Editing an antibody Fv against a Rhodobacterales chemotaxis protein

The target is a chemotaxis protein from Rhodobacterales, possibly a single domain of it: MTPTFQSRRTSLVPIAAALQAATVEYAESRLAFEKVSQELQAARLCQAPERVELADQSDAAVEAMEVSQERVANLMAGLQAMGGLSDFYAFVSAHNRDAT

The starting Fv, numbered sequentially along its heavy (H:) and light (L:) chains, is: VH: QVQLPESGPRLVKPSETLSLTCSVSGESINSKHSDWTWIRQHPGKGLEWIGNIGYNGNTNYSPSLKTRLTISIDTSKNQFYLRLNSATAADTAVYYCAREFSVRSSGSPFPLDMDVWGQGTTVTVSS VL: DIVMTQSPLSLPVTPGEPASISCRSSQSLLYLLFDPRLDWYLQKPGQSPQLLIYLASKRFSGVPDRFSGSGSGTYFTLKISRVEAEDVGVYYCMQSLQFPFTFGQGTKVEIK

Here is the predicted structure of the unmutated complex.
């Protein structure tokens, strides 16, 4: 049975919030990876003792990016299948203005 | 600093085994973020990735060489090895060892780069 | 196997001028949402290859900022903003998305 326009909007609010949260987690994990990658490169060249911890931090950042990217991809695919991508972008735009 | 000198016979007769050693200094070969790699370069040609071996002994081989190729590791000597059986003139090349650095030590590795290379050793396969 | 195709294969340059080398892959090199798994290496005459750029755009330590990498998906570019005499050699792109790792054919940069 095809959802009505109003039914789709009611279904989309929890999914849009989850997608926004997953996108934030990815962005934070990406920034952590970028920072530690620069520090790790320098530590690798000098064989500095902190390279081991930095490599472990990179491991964690890559795993977090993969987990959040899979969540983003799955939620985006669900929204696209429901025809809700434009409604999601409207929700995010309104939400970000309020948060700012 | 990490250094990767290659060594082994420079002349190999056809049908014999091409055997090379890479000696790793400045790092333990049993490092979980390093894959130890062989690359070759035929005369006047570009680079060809041959294969690698990780700290856990897992190997990846170029499909074109897989049936003749063995890469192995000896942690007590901090060395890794290339053996290429049934050598032919087509195996004449400069052989490099390299360190492939990667992150994510469990699951699928995320390779970042090959930042350390050996100086290369020329192997000629001829009668 | 992923095929890597470089252009041009020979690049005569005048010192002080910009240079650009392209690299095309037979499939996307993007891993998830990360930067593409694409490296650039330089092999100077008589030397081993050396890393210049990793993840398509990240300069390796000690590489001068006149070198820059860009691109995504299947098309990548290495640019040298002002070529110096020490930049001569053969430039290779390489993909590290999947085994076997594969190189482009190389671009020979030389002073004309």
């Amino acid at each position: 049975m095809t959802p009505t326009f109003q039914s789709r909007r009611t279904s989309l609010v929890p999914i849009a919030a989850a997608l926004q949260a997953a996108t934030v987690e990815y962005a934070e994990s990406r920034l952590a990876f970028e920072k530690v990658s620069q520090e790790l490169q320098a530590a690798r060249l000098c064989q500095a003792p902190e390279r081991v911890e930095l490599a472990d931090q990179s491991d964690a950042a890559v795993e977090a990016m993969e987990v959040s990217q899979e969540r983003v991809a799955n939620l985006m695919a669900g929204l696209q299948a429901m025809g809700g991508l434009s409604d999601f972008y409207a929700f995010v735009s309104a939400h970000n203005r309020d948060a700012t | 600093q990490v250094q990767l000198p290659e060594s082994g016979p420079r002349l190999v007769k056809p049908s014999e085994t091409l055997s090379l050693t890479c000696s790793v200094s400045g790092e333990s070969i049993n490092s979980k973020h390093s894959d130890w790699t062989w690359i070759r370069q035929h005369p006047g040609k570009g680079l060809e990735w041959i294969g690698n071996i990780g700290y856990n002994g897992n190997t990846n081989y170029s499909p074109s060489l897989k049936t003749r190729l063995t890469i192995s590791i000896d942690t007590s000597k901090n060395q890794f090895y290339l053996r290429l059986n049934s050598a032919t003139a087509a195996d004449t090349a400069v052989y490099y060892c390299a360190r492939e650095f990667s992150v994510r030590s469990s699951g699928s590795p995320f390779p970042l780069d090959m930042d350390v290379w050996g100086q290369g050793t020329t192997v000629t396969v001829s009668s | 196997d992923i095929v890597m195709t470089q252009s041009p294969l020979s690049l005569p340059v005048t010192p002080g001028e910009p240079a650009s080398i392209s690299c095309r892959s037979s499939q996307s090199l993007l891993y998830l949402l990360f930067d593409p798994r694409l490296d650039w290496y330089l092999q100077k005459p008589g030397q081993s290859p050396q890393l210049l750029i990793y993840l398509a755009s990240k300069r390796f330590s000690g590489v001068p900022d006149r070198f820059s990498g860009s691109g995504s998906g299947t098309y990548f570019t290495l640019k040298i903003s002002r070529v110096e005499a020490e930049d001569v050699g053969v430039y290779y792109c390489m993909q590290s998305l999947q085994f076997p790792f594969t190189f482009g054919q190389g671009t020979k940069v030389e002073i004309k």

Every structure and binding effect described here, however plausible, is computed rather than measured.

Candidate 1. The edit is H:Ser106 to Arg, in CDR-H3, and the predicted verdict is a gain. The serine hydrogen-bonds to target Glu63, whereas the arginine lies against that residue and reaches target Glu70 to form a salt bridge. A long, positive side chain appears to suit this acidic stretch of helix. The edit is carried forward.

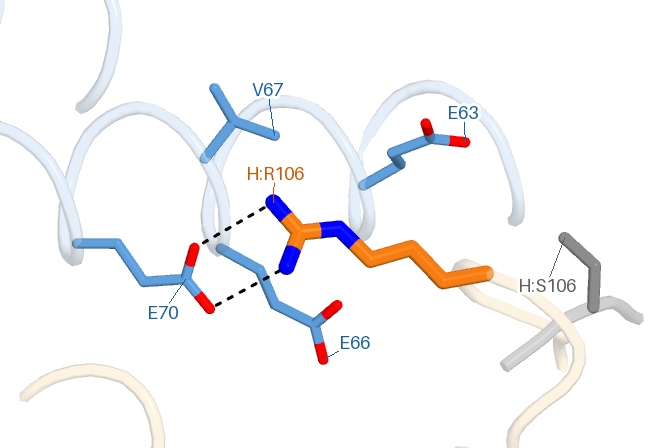
H:Ser106 to Arg near target Glu63, Glu66, Val67 and Glu70, with the old binder laid onto the new pose, the old side chain gray, the new one orange and the target's residues blue. Dashes in these pictures mark polar contacts in a single prediction; a bond that most other predictions lack is treated as absent in the text.

Candidate 2. Upon changing L:Leu55 to Tyr in CDR-L2, the complex is predicted to form less readily. The leucine rests against target Phe33, but the larger tyrosine hardly meets it. The salt bridge from L:Lys58 to target Glu34 also disappears, as do contacts from H:Val2 and H:Gly26 to target Gln47. The ring probably fits poorly and shifts the binder. Leucine stays.

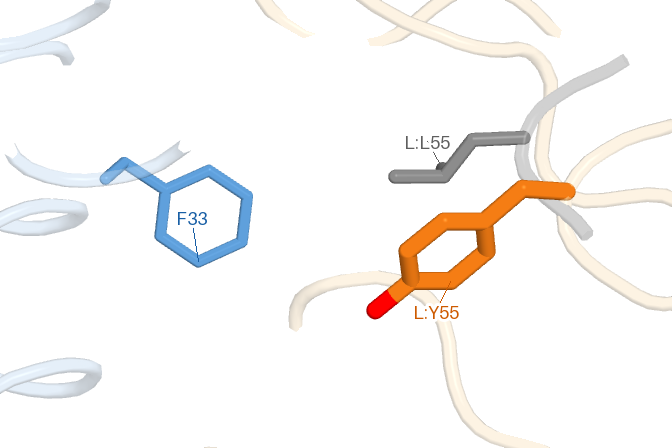
L:Leu55 to Tyr beside target Phe33.

Candidate 3. The L:Lys58 to Leu variant, in CDR-L2, shows better predicted binding than the best design so far. It trades a salt bridge with target Glu34 for packing against the same residue. Elsewhere, H:Leu112 meets target Phe33, L:Leu33 meets target Val72 and Ala73, and L:Asp35 is no longer close to the like charge of target Glu34. Wider packing and reduced repulsion plausibly outweigh the lost ion pair. The edit is kept alongside H:Arg106.

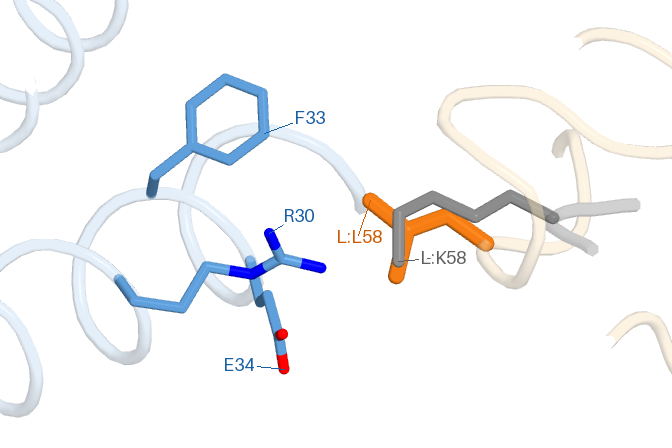
L:Lys58 to Leu with target Arg30, Phe33 and Glu34.

Candidate 4. L:Asp35 to Thr, in CDR-L1, yields a binder expected to grip the target about as firmly as the best design so far. The aspartate hydrogen-bonds to target Tyr26 and Gln69 and forms a salt bridge with target Arg30. Threonine keeps only the bond to target Gln69, which suggests that the other interactions bring little net benefit. The edit is not adopted.

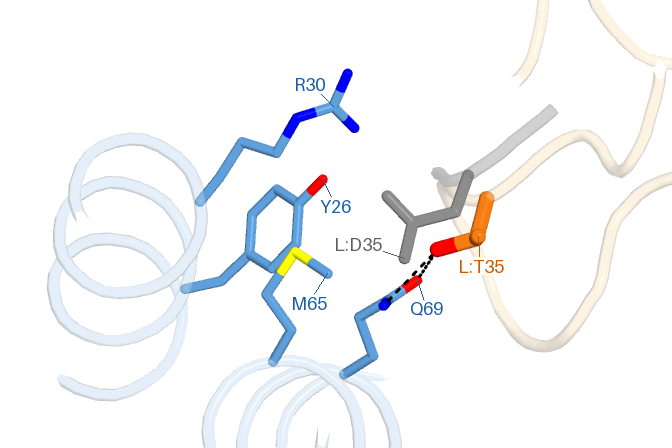
L:Asp35 to Thr among target Tyr26, Arg30, Met65 and Gln69.

Candidate 5. If H:Asp113 to Ser goes ahead in CDR-H3, the best design so far is predicted to be roughly matched as a binder. The aspartate's salt bridge with target Arg44 is lost, and serine makes no lasting contact. Target Arg44 also stops packing against H:Asp115, but gains a hydrogen bond from H:Ser34 and packing from H:Arg99. This exchange of partners may cover the loss. Aspartate stays.

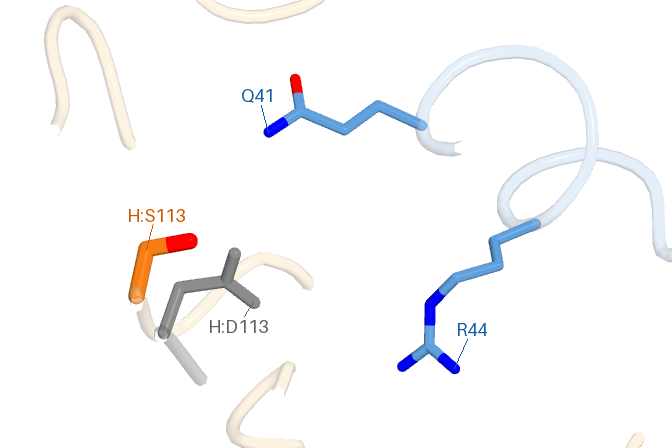
H:Asp113 to Ser near target Gln41 and Arg44.

Candidate 6. The edit is H:Glu27 to Asn, in CDR-H1, and the predicted verdict is neutral. Both side chains only graze target Gln47, in a loop of the target. With so little contact, shortening the side chain and removing its charge presumably matter little. Glutamate is retained.

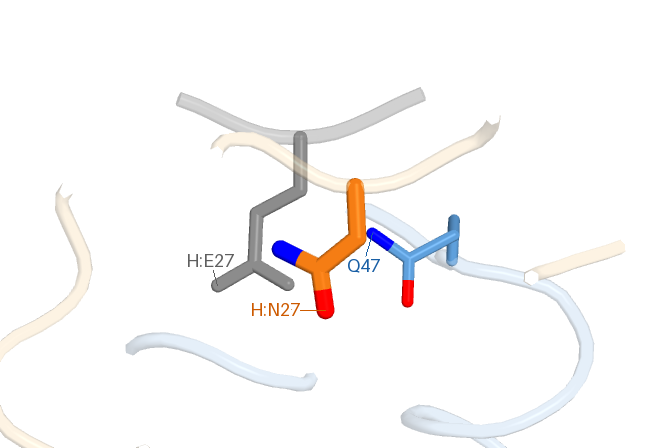
H:Glu27 to Asn beside target Gln47.

Candidate 7. Upon changing H:His33 to Lys in CDR-H1, the complex is predicted to form about as readily. Histidine lies against target Ala55 and Asp59 and hydrogen-bonds to the latter. Lysine keeps the alanine contact and forms a salt bridge with target Asp59, but neighboring H:Lys32 loses its own bridge to target Asp56. Other packing is lost while contacts appear at target Arg44 and Gln47, and the changes seem to cancel. Histidine stays.

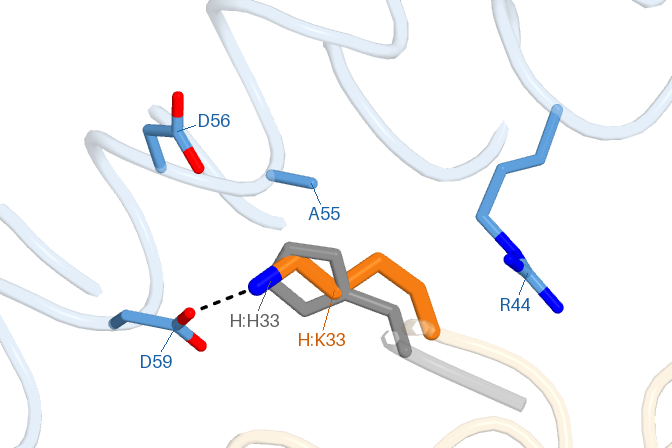
H:His33 to Lys with target Arg44, Ala55, Asp56 and Asp59.

Candidate 8. The L:Asp35 to Asn variant shows poorer predicted binding. Asparagine keeps the hydrogen bond to target Tyr26 and replaces the salt bridge to target Arg30 with a hydrogen bond and packing. Lost charge alone is an unlikely cause, since threonine is tolerated here. Unlike threonine, however, asparagine gives up the bond to target Gln69, which also loses a backbone hydrogen bond from L:Leu33 and packing from L:Phe34. A loosened hold on that glutamine is the likelier explanation, and the edit is dropped.

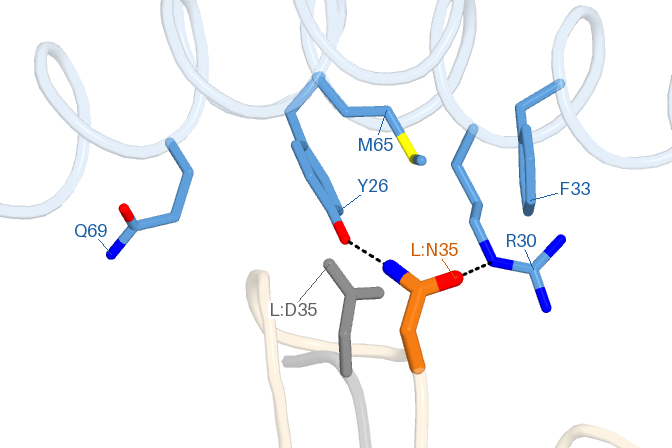
L:Asp35 to Asn among target Tyr26, Arg30, Phe33, Met65 and Gln69.

Candidate 9. L:Leu58 to Gln yields a binder expected to grip the target less firmly than the best design so far. Both residues pack against target Glu34, so the contacts do not explain the difference. One possibility is that the polar amide sheds water without earning a hydrogen bond in return. Leucine stays.

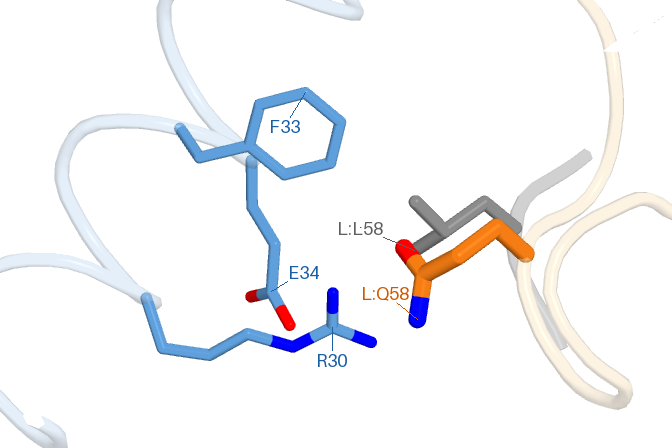
L:Leu58 to Gln with target Arg30, Phe33 and Glu34.

Candidate 10. If L:Leu33 to Lys goes ahead in CDR-L1, the best design so far is predicted to remain the better binder. Leucine covers target Val72 and Ala73 while its backbone hydrogen-bonds to target Gln69. Lysine holds no stable contact, and the bonds from the L:Phe34 backbone to target Gln69 and from L:Asp35 to target Tyr26 vanish too. A charge seems ill suited to this nonpolar patch, and losing the patch may unsettle the adjoining loop. The edit is dropped.

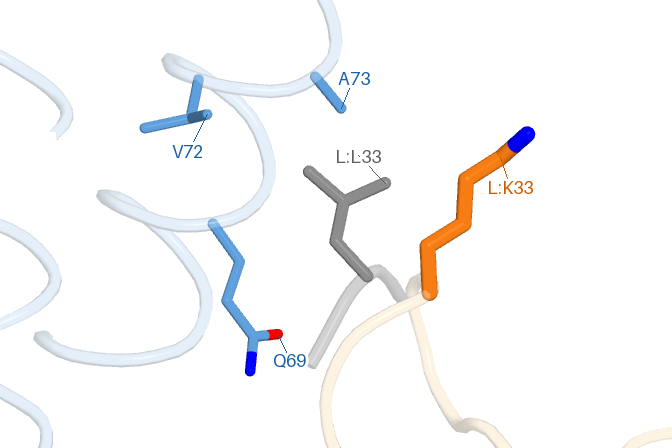
L:Leu33 to Lys near target Gln69, Val72 and Ala73.

Candidate 11. The edit is L:Leu58 to Phe, and the predicted verdict is a loss. Leucine packs only against target Glu34, while phenylalanine also reaches target Arg30 and Phe33. Touching more of the target does not help, and the contacts leave the reason open. Taken with lysine and glutamine, the result suggests a preference for a nonpolar side chain of moderate size. Leucine is retained.

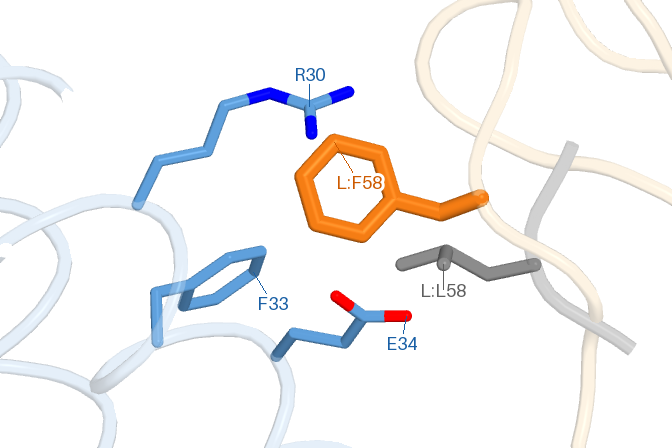
L:Leu58 to Phe with target Arg30, Phe33 and Glu34.

Candidate 12. Upon changing L:Tyr31 to Phe in CDR-L1, the complex is predicted to form less readily. The ring still lies against target Glu66, but without the hydroxyl it cannot hydrogen-bond to that residue. No other contact changes, so this is fairly direct evidence that the bond contributes in the model. Tyrosine stays.

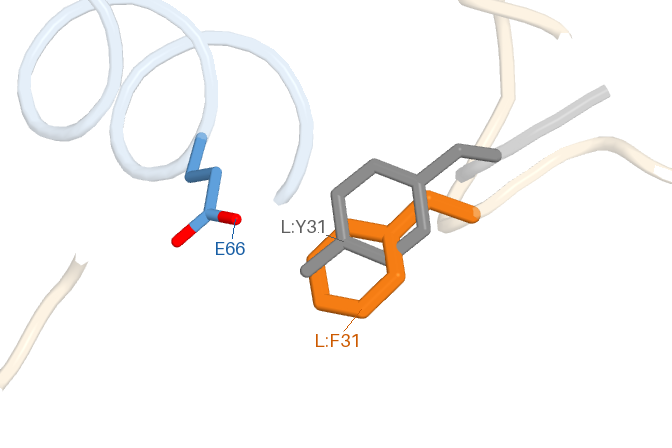
L:Tyr31 to Phe beside target Glu66.

Candidate 13. The L:Tyr31 to Leu variant shows poorer predicted binding. Leucine loses both the hydrogen bond and the packing at target Glu66, making a backbone bond to target Gln69 instead. Neighboring CDR-L1 contacts shift toward target Tyr26 and Met65, and H:Arg106 loses a salt bridge with target Glu66. Both replacements for tyrosine thus point to the value of engaging that glutamate. The edit is dropped.

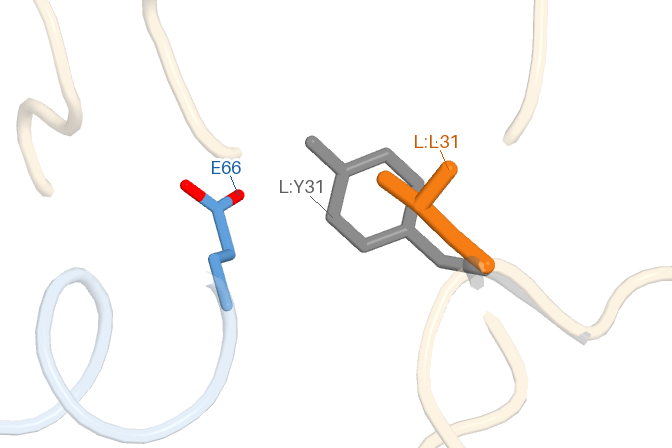
L:Tyr31 to Leu beside target Glu66.

Candidate 14. L:Phe60 to Tyr, in CDR-L2, yields a binder expected to grip the target about as firmly as the best design so far. Phenylalanine touches target Gln41 and Leu45, and tyrosine keeps only the first. Among other shifts, target Arg44 loses its salt bridge with H:Asp113 and picks up H:Ser34 and H:Arg99. The added hydroxyl finds no bonding partner on the target, and the rearrangements apparently balance. Phenylalanine stays.

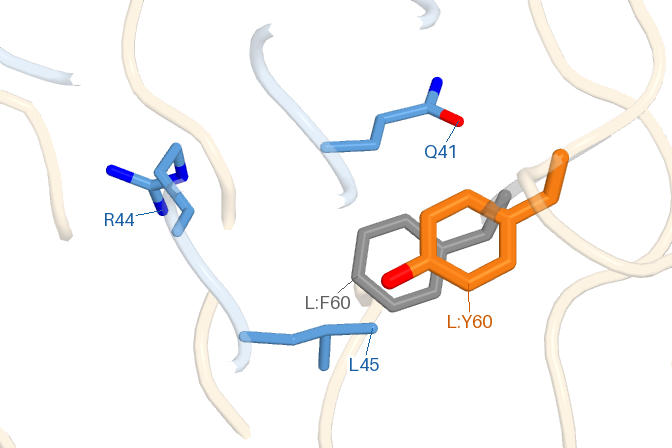
L:Phe60 to Tyr near target Gln41, Arg44 and Leu45.

Candidate 15. If H:His33 to Thr goes ahead, the best design so far is predicted to be roughly equaled. Threonine leaves target Ala55 and Asp59 and hydrogen-bonds to target Arg44 through both backbone and side chain. H:Arg99 gains contacts with target Arg44 and Gln47, while H:Lys32 loses its salt bridge to target Asp56. As with lysine, one set of contacts seems to substitute for another. Histidine is retained.

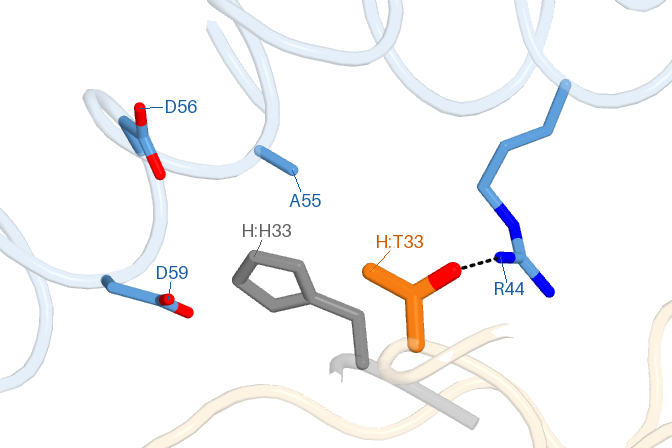
H:His33 to Thr with target Arg44, Ala55, Asp56 and Asp59.

Candidate 16. The edit is H:Asp115 to Glu, in CDR-H3, and the predicted verdict is neutral. The longer acid preserves the salt bridge with target Arg44 but no longer packs against it, and H:His33 loses its packing against target Asp59. A flexible arginine can probably accommodate either length of partner. Aspartate stays.

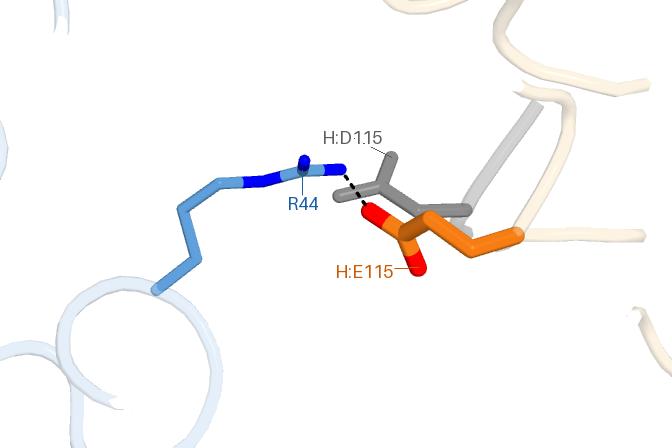
H:Asp115 to Glu beside target Arg44.

Candidate 17. Upon changing H:Ser34 to Asn in CDR-H1, the complex is predicted to form more readily. Serine has no persistent target contact in the best design so far, whereas the longer asparagine hydrogen-bonds to target Arg44. That arginine gains packing from H:Arg99 while losing its salt bridge with H:Asp113 and packing from H:Asp115. At target Gln47, a hydrogen bond and packing from H:Glu27 replace a backbone bond from H:Gly26. The amide may offer better bonding geometry, although the contacts do not settle this, since serine reaches the same arginine in several neutral candidates. The edit is kept.

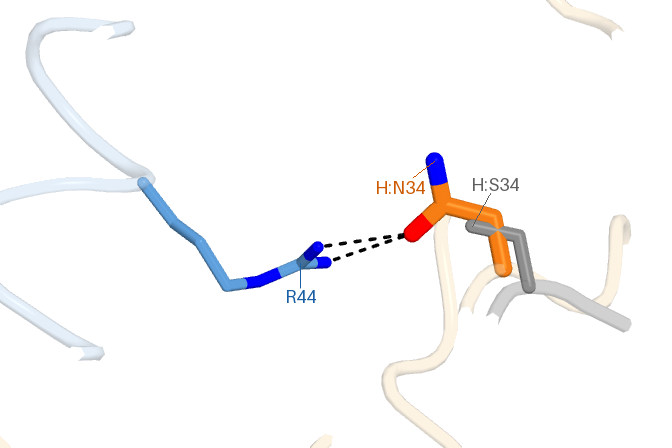
H:Ser34 to Asn beside target Arg44.

The best design overall combines H:Ser106 to Arg, L:Lys58 to Leu and H:Ser34 to Asn. It is predicted to bind far better than the starting Fv, and its interface is modelled with confidence.

Its sequence is: VH: QVQLPESGPRLVKPSETLSLTCSVSGESINSKHNDWTWIRQHPGKGLEWIGNIGYNGNTNYSPSLKTRLTISIDTSKNQFYLRLNSATAADTAVYYCAREFSVRSRGSPFPLDMDVWGQGTTVTVSS VL: DIVMTQSPLSLPVTPGEPASISCRSSQSLLYLLFDPRLDWYLQKPGQSPQLLIYLASLRFSGVPDRFSGSGSGTYFTLKISRVEAEDVGVYYCMQSLQFPFTFGQGTKVEIK

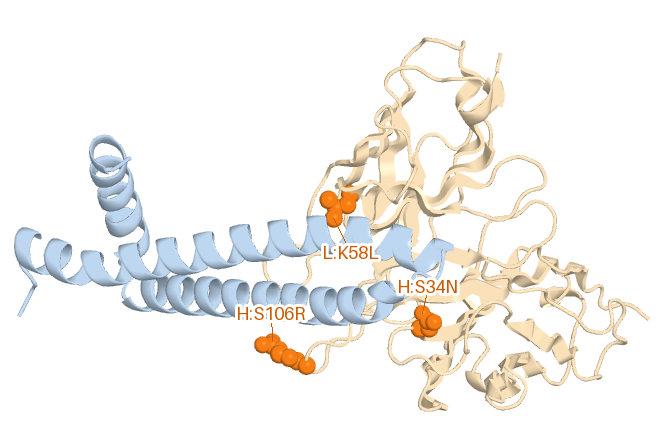
The whole final complex, with the target pale blue, the binder pale orange and the side chains that differ from the start as orange spheres.

Along the target's acidic stretch of Glu63, Glu66 and Glu70, the predictions favor a long positive side chain at H:106 and a hydrogen-bonding tyrosine at L:31. They favor leucine at L:33 over target Val72 and Ala73, at L:55 against target Phe33, and at L:58 against target Glu34. At L:35, aspartate and threonine both serve, apparently by preserving the hold of CDR-L1 on target Gln69. Around target Arg44 they favor asparagine at H:34, with either acid at H:115 supplying a salt bridge. Positions H:27, H:33, H:113 and L:60 tolerate the replacements tried, though all were tested before H:Asn34 was in place.

The predictions disfavor tyrosine at L:55, a charged, polar or aromatic replacement of the kinds tried at L:58, lysine at L:33, asparagine at L:35 and loss of the hydroxyl at L:31. On this target they favor a side chain whose size and polarity fit its site, and an extra contact or salt bridge does not by itself ensure better predicted binding.